# Substitutions in a nanobody against Paramecium maleylacetoacetate isomerase

The binder covers a surface of helices and loops on maleylacetoacetate isomerase from Paramecium, where hydrophobic side chains lie among lysines and an arginine. It is a 124-residue nanobody, numbered sequentially rather than by an antibody scheme.

Target sequence (possibly one domain of the protein): MSYTLYGFAMSSCTQRIRSILNYKKIPYTQVSVNFVKKEQLSEEYKKIHPRQIIPALVTPEGHSLIESVAIAEYLEEVHPEKPILPKNKIQRAQVRAIAEYINSSIQPFQHLGIQQYINSHSEKQLEWKDQWTHWNMLGISNLEKSISRTRGRFSVGDQLTLADILIYCQVDSAQTRFGLDFGQYHNIMNIYYNVNNIKEIEQSRGIYQKDFPK

Starting nanobody: QVQLQESGGGLVQPGGSLRLSCAASGRTYSDSVMGWFRQAPGKGREFVASIWIRTGATDYTDSVKGRFTISRDNAKNTMYLQMNNLKPEDTATYYCARIDLVPFGSDIGLLEHWGQGTQVTVSS

Predicted complex (target, then binder):
């Protein structure tokens, strides 16, 4: 019995969990959830994820886990080898601050529902790409400043952490989907390239997955 | 800005064929799919077939595999659904859709563009 990862190749939050599973060498099966076919709306999937989105991780014991950062913390607790959180409590707090910032101050404002809600109450119509890009670039620029105080080889010190994985997935999505240029963010890009040199994480990119649209 | 116009629906006997067309206008987006959905009275809208704009890769719901074929004419920006060996259970309003896969934080967002629908009735 192994883990089952419900997700999709192009989902950056699925990429976070795929990266952690591959980095820790944890066995798992990938199950693609096809949103075009409305597979997320089935009663069967609703039992796995009550909000009917991705990712979801089903443990070998049959427990469904949701919310990518919460899943990451669970995997760290149960599989402590090749850790993604430092032992030092201050550094752990700094790692969690970066992850929390991406999850609470960048990604919620990139949600399509925000654009749809605003457009339903406004004559001037926002394009989702402009909204997505605005919050991504603002967030990355702010991270560039804050990680300059904590970084070594990675965003907090010299070891890979959860913070680096989230930064990597955020930048990778922006570059591959929109061709956005982060060249001016030297700290962010240095971390991106250092993380990309980790074979298991590079192989977790959506473009290398079996369910990536070909 | 994306506009979709269906045509080709009608009344047909069991075992017959119809060809649905969907003319699309507006800008393309490579991370999107064109597709056909159908809705029978008293039921929800269900997936029938799709084709990826970037690759041309197709997919079908199980009940139509081997009978329906989705295709696209890139020059005319028109999608087709060839429906062969029609059965009474294929009776429904058929909708053309373009679905853009929008990247955002915690999941995949779908920006859906829908046509008005065309009726397909299969009866003897």

All structures and outcomes here come from computational prediction, not from an assay. Each trial is built on the best design so far, called the baseline, and compared with it.

## Trial 1: S106F/D107F/E112V

In the binder's CDR3, S106 rests against target C13, D107 lies against target I53, and E112 forms a salt bridge with target K38. Our calculations indicate that S106F/D107F/E112V strongly disfavors complex formation, so the baseline stands. The variant cannot be placed reliably on the target. Crowding by two new rings and removal of the charge are both plausible causes.

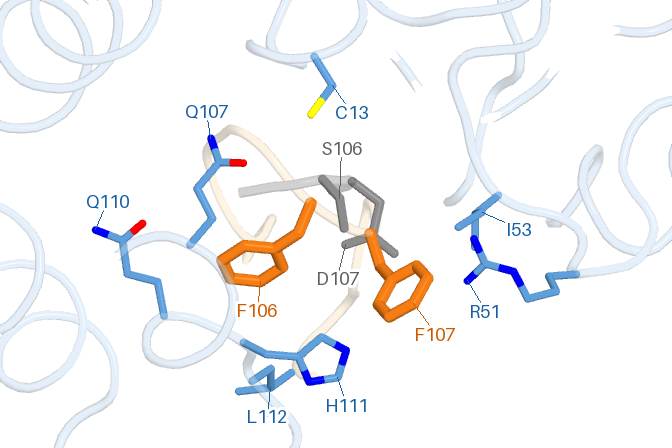
S106F and D107F near target C13, I53 and H111, with old side chains gray, new ones orange and target residues blue. Each close-up shows one of several predicted models, with close polar atoms joined by dashes; some don't hold up in repeat predictions, and the text doesn't count them.

## Trial 2: F104Y

Binder F104, in CDR3, packs against target H111 and L112. Introduced into the baseline, F104Y produces no net change in predicted binding and is not kept. The tyrosine only grazes target W132, which suggests that the original ring's exact packing matters little.

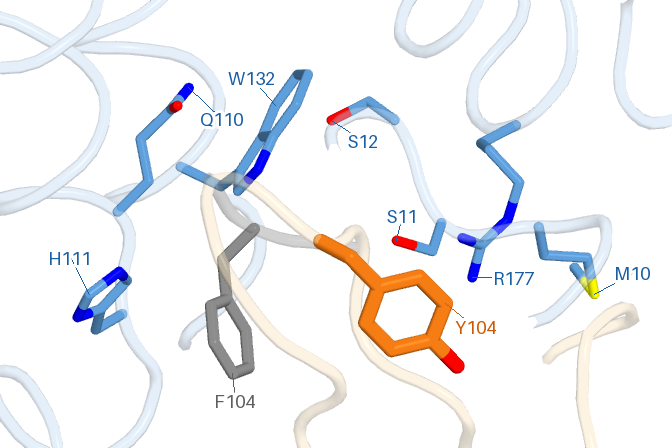
F104Y with target Q110, H111 and W132.

## Trial 3: Y29S/G105D

Binder Y29, in CDR1, packs against target W128 and hydrogen-bonds to target R177, while the backbone of G105, in CDR3, bonds to target Q107. Predicted engagement by the Y29S/G105D variant is about unchanged, and the baseline stays. The serine has no stable contact, the aspartate lies against Q107, and binder F104 leaves target H111. The tyrosine's contacts may be dispensable, unless the aspartate compensates.

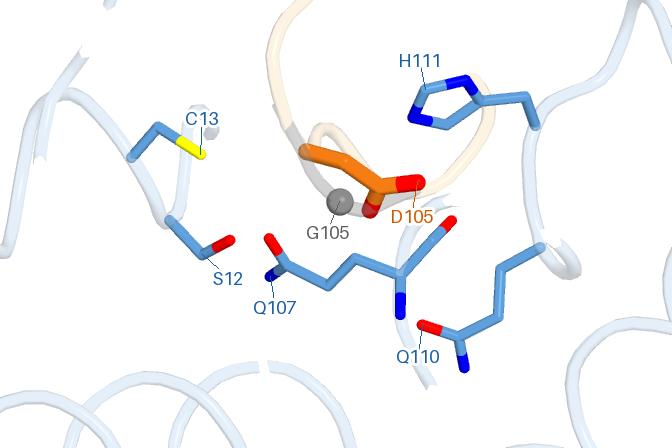
G105D beside target Q107, Q110 and H111.

## Trial 4: D31N/V102I/D107L

Binder D31, in CDR1, touches target M10 and forms a salt bridge with target R177. In CDR3, V102 meets target W128 and D107 meets target I53. Calculations indicate that D31N/V102I/D107L disfavors complex formation, and it is dropped.

The asparagine keeps M10 but loses the salt bridge, the isoleucine adds target L112, and the leucine only brushes target I54. New contacts elsewhere, to target C13, F35 and K214, do not make up the difference. Losing one or both carboxylates is a likely cause.

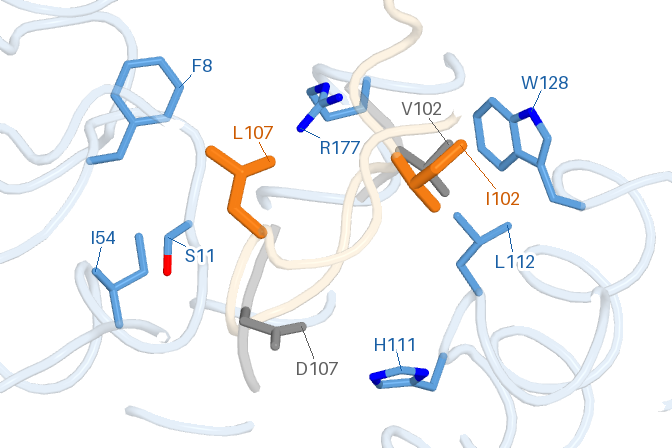
D107L and V102I among target I54, L112 and W128.

## Trial 5: Y29F/F104Y

Binder Y29 contacts target W128 and R177, and binder F104 contacts target H111 and L112. Added to the baseline, Y29F/F104Y leaves predicted binding about level and is not retained. The phenylalanine gives up the R177 hydrogen bond and packs against target W128 and F178. The tyrosine keeps H111 and L112 and reaches target Q110. Neither hydroxyl appears decisive.

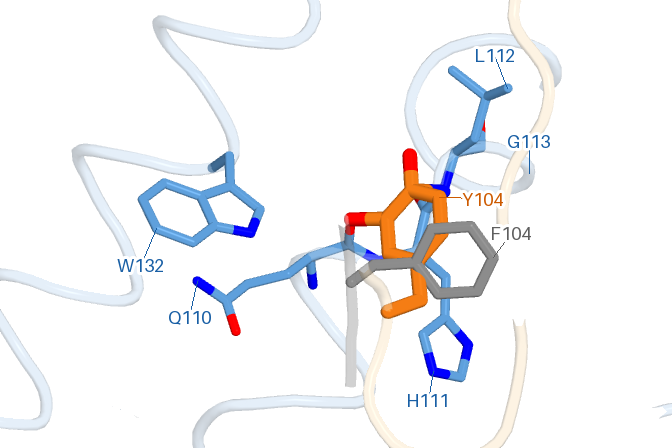
F104Y against target Q110, H111 and L112.

## Trial 6: S50Y

Binder S50, in CDR2, makes only glancing contact with target V36. Predicted engagement by the S50Y variant intensifies, and it becomes the baseline. The tyrosine hydrogen-bonds to target N34 and packs against target V36 and K37, while binder L101 also reaches V36. The ring probably fills space that serine leaves empty, covering nonpolar surface while presenting a polar tip.

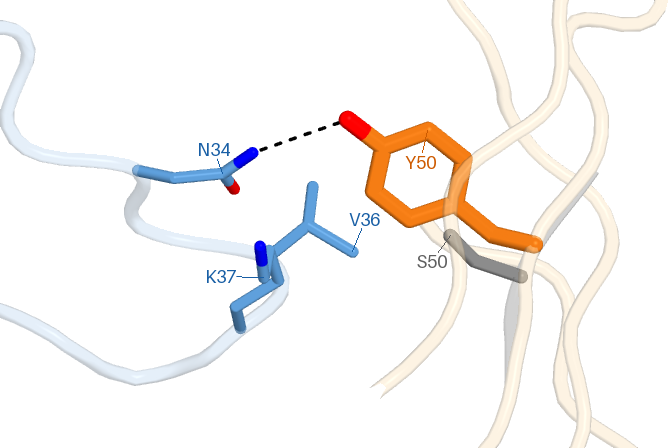
S50Y beside target N34, V36 and K37.

## Trial 7: V102Y

Binder V102, in CDR3, lies against target W128. In the calculations, V102Y is neutral toward complex formation, so valine stays. The tyrosine adds target L112, and the backbone of binder G105 bonds to target S11 and C13. However, binder L101 loses its backbone bond to target R177, and some neighboring packing goes too. The gains and losses may cancel.

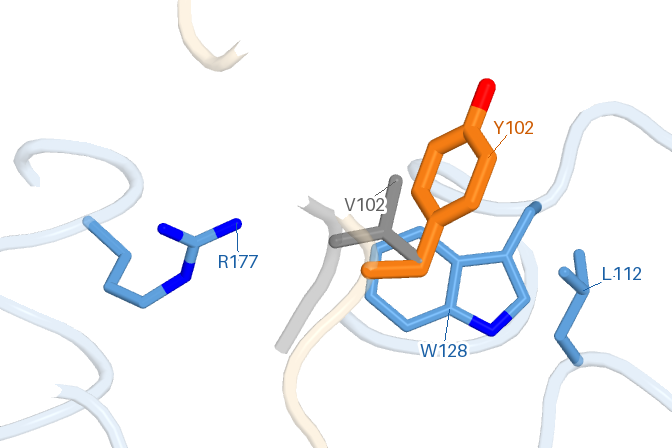
V102Y near target L112, W128 and R177.

## Trial 8: Y50A

Binder Y50 bonds to target N34 and covers target V36 and K37. Introduced into the baseline, Y50A produces a loss in predicted binding and is discarded. Alanine scarcely reaches V36, and binder L101 loses that contact too. Like serine, it seems too short to span the gap.

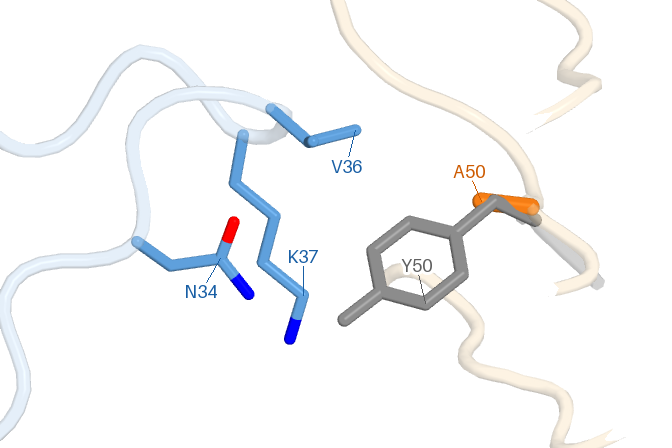
Y50A with target N34, V36 and K37.

## Trial 9: V33S/I99L

Binder V33, in CDR1, and I99, in CDR3, both pack against target V36. Modelled engagement by the V33S/I99L variant wanes, and the baseline holds. Both replacements still touch V36, but binder Y50 loses its bond to target N34 and binder D107 leaves target I53. The original beta-branched side chains may help position their neighbors.

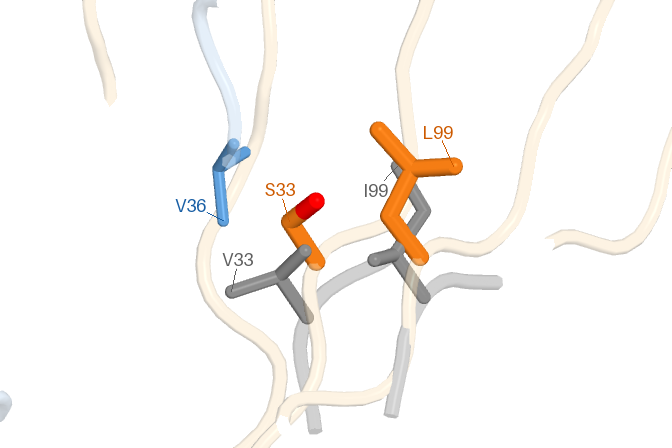
I99L and V33S around target V36.

## Trial 10: R54G

Binder R54, in CDR2, just brushes target P213. Our calculations indicate that R54G neither favors nor disfavors complex formation, and it is not adopted. Glycine makes no lasting contact. Binder W52 gains target M10 and binder T55 gains P213, while CDR3 loses some packing. The arginine appears to contribute little.

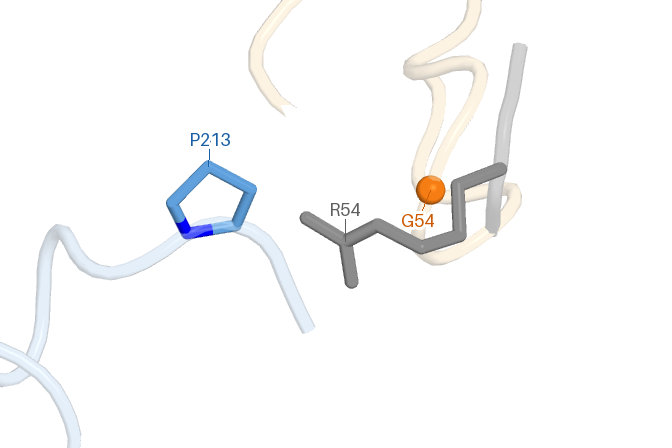
R54G near target P213.

## Trial 11: T55D

Binder T55, in CDR2, rests on K214, the last residue of the target chain. Placed in the baseline, T55D produces no net change in predicted binding, so threonine stays. The aspartate touches target P213 and K214 and bonds to the K214 backbone, while binder L101 loses target V36. No salt bridge forms, which may explain why the charge brings no benefit.

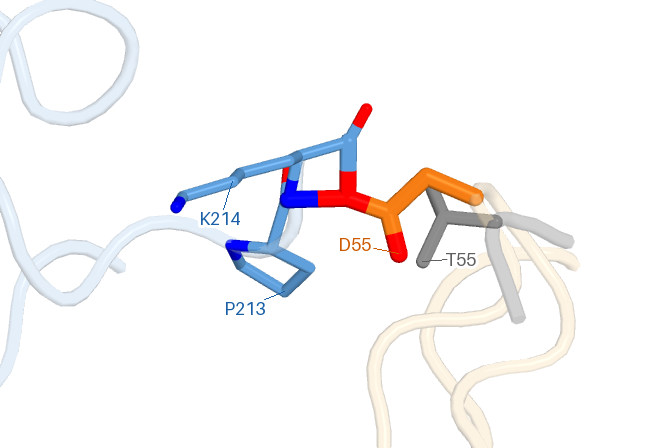
T55D beside target P213 and K214.

## Trial 12: T55F/A57G/L101F

In the binder's CDR2, T55 packs against target K214 and A57 grazes it. In CDR3, L101 meets target F8 and V36 and bonds through its backbone to target R177. Predicted engagement by the T55F/A57G/L101F variant intensifies, and all three substitutions enter the baseline.

Binder F55 spreads across target F212, P213 and K214, and binder G57 forms a backbone-to-backbone hydrogen bond with K214. Binder F101 keeps the leucine's partners, and framework F47 gains target V36. A broad ring and a flexible glycine plausibly fit the target's tail better, although no substitution can be credited alone.

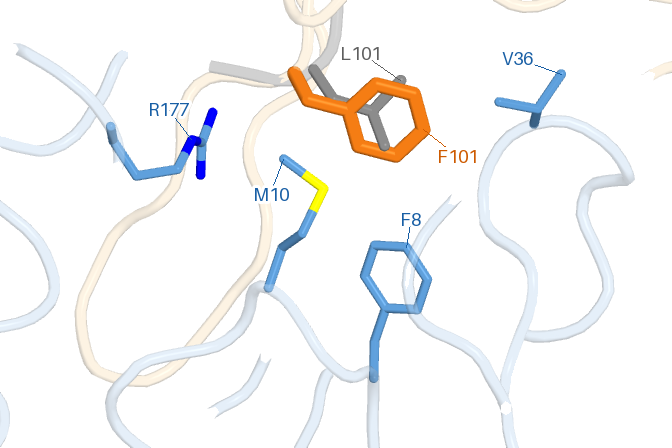
L101F among target F8, M10, V36 and R177.

## Trial 13: Y50V/F55L/F104W

Binder Y50 engages target N34, V36 and K37, binder F55 covers the target's tail, and binder F104 meets target Q110, H111 and L112. Calculations indicate that Y50V/F55L/F104W strongly disfavors complex formation, and the baseline is unchanged.

The valine hardly touches V36, the leucine holds only K214, and the tryptophan keeps H111 and L112. Binder F47 and D59 also lose packing against target V36 and K37, respectively. Given Y50A, removing the tyrosine probably accounts for part of the drop.

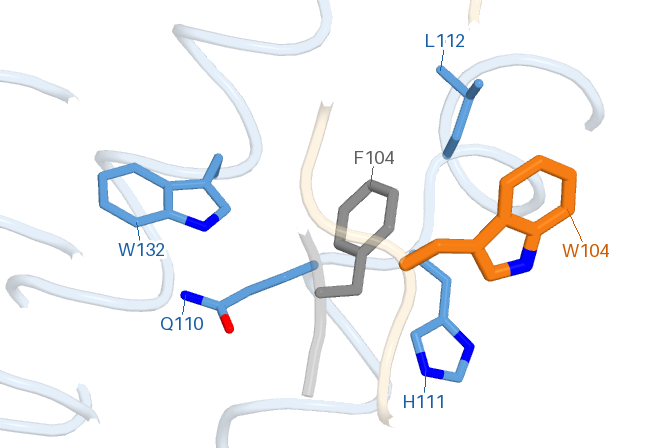
F104W with target Q110, H111 and L112.

## Trial 14: G56E/F104W

Binder G56, in CDR2, grazes target K214, and binder F104 packs against target Q110, H111 and L112. Introduced together, G56E/F104W produces no net change in predicted binding and is set aside. The glutamate's backbone bonds to K214 as binder G57 loses its own bond, while the tryptophan only skims target H111, L112 and G113. Tryptophan thus seems tolerated, pointing to positions 50 and 55 as the likelier sources of the previous loss.

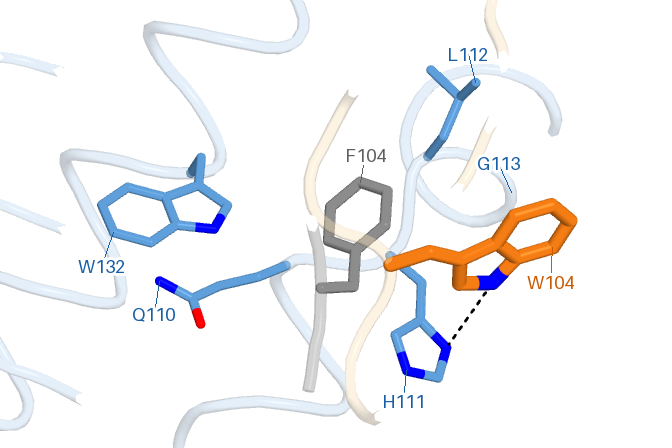
F104W near target H111, L112 and G113.

## Trial 15: Y29A/F55I

Binder Y29 contacts target W128 and R177, and binder F55 spans target F212 to K214. Computed engagement by the Y29A/F55I variant wanes, so it is not kept. The alanine has no stable contact, the isoleucine keeps P213 and K214 but misses F212, and binder F47 leaves target V36. Since a small residue at 29 is tolerated in trial 3, losing the ring at 55 is the likelier cause.

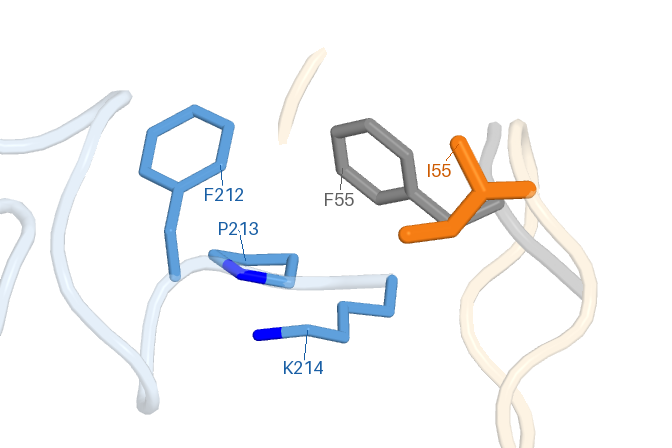
F55I beside target F212, P213 and K214.

## Trial 16: I108M

Binder I108, in CDR3, sits among target F8, S11, F35 and I54. Our calculations indicate that I108M is neutral toward complex formation, and isoleucine stays. Methionine retains only F35, while binder D107 gains packing and a hydrogen bond with target H111, which may offset the loss.

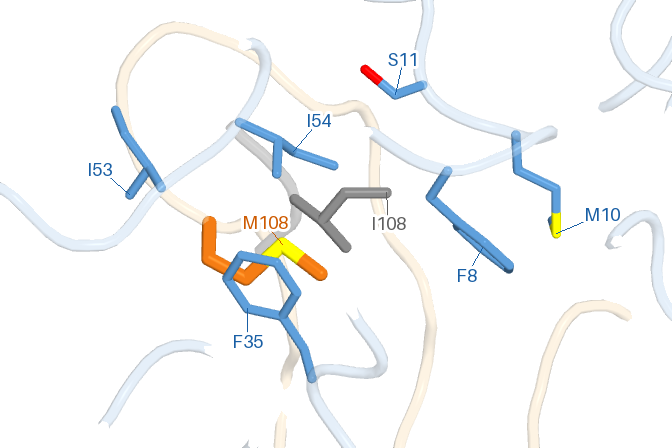
I108M among target F8, S11, F35 and I54.

## Trial 17: L110T/E112D

In the binder's CDR3, L110 packs against target F35 and V36, and E112 pairs with target K38. Introduced into the baseline, L110T/E112D produces a gain in predicted binding and is carried forward.

The threonine keeps F35, and the aspartate preserves the salt bridge. Binder P103 trades a backbone bond to target W132 for one to target L112, binder D107 bonds to target S11, and binder I108 exchanges target F35 for M10. The shorter side chains may let the loop settle differently, but their own contacts do not explain the gain.

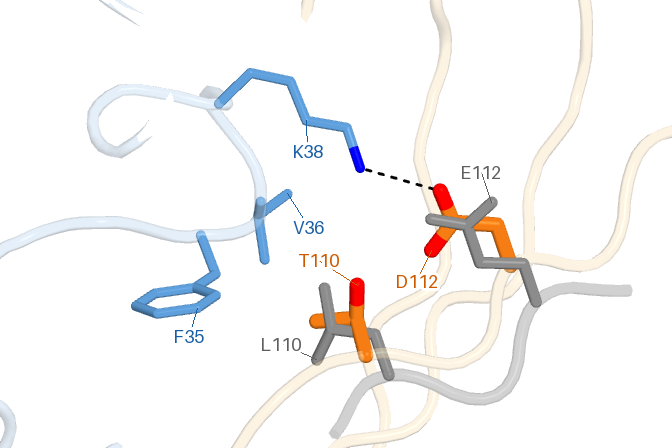
L110T and E112D beside target F35, V36 and K38.

## What the predictions favor

The best design carries S50Y/T55F/A57G/L101F/L110T/E112D. It is predicted to bind far better than the start, with a confidently modelled interface.

Final nanobody: QVQLQESGGGLVQPGGSLRLSCAASGRTYSDSVMGWFRQAPGKGREFVAYIWIRFGGTDYTDSVKGRFTISRDNAKNTMYLQMNNLKPEDTATYYCARIDFVPFGSDIGTLDHWGQGTQVTVSS

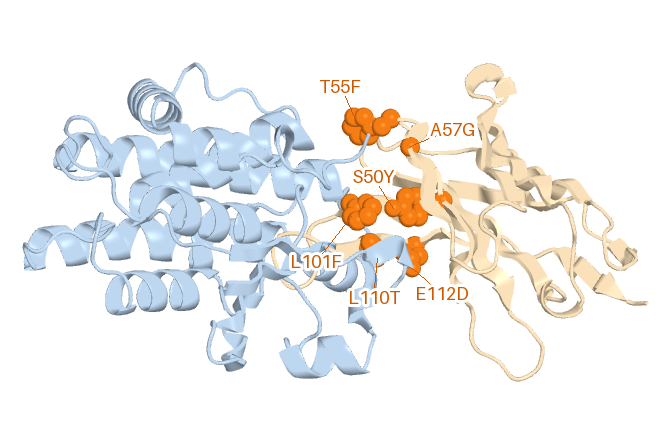
The whole final complex, with the target pale blue, the binder pale orange and side chains that differ from the start shown as orange spheres.

The predictions most clearly favor tyrosine at binder position 50, reaching target N34, V36 and K37, with binder V33 and I99 also packed against V36. They favor phenylalanine at binder 55 and glycine at 57 along the target's F212–K214 tail, together with F101 against target F8 and V36, though these three are supported as a group. The same holds for binder T110 and D112 beside target F35 and K38.

Acidic residues appear worth keeping at binder 31 and 112, facing target R177 and K38, and at 107, which in the final model hydrogen-bonds to target S11, S12 and C13. Binder D59 pairs with target K37 but is never varied.

Binder positions 29, 54, 102, 104 and 108 tolerate some change without predicted benefit. The predictions argue against small residues at 50, and against the tested combinations that put an aliphatic residue at 55, alter 33 and 99 together, or strip the interface of its carboxylates.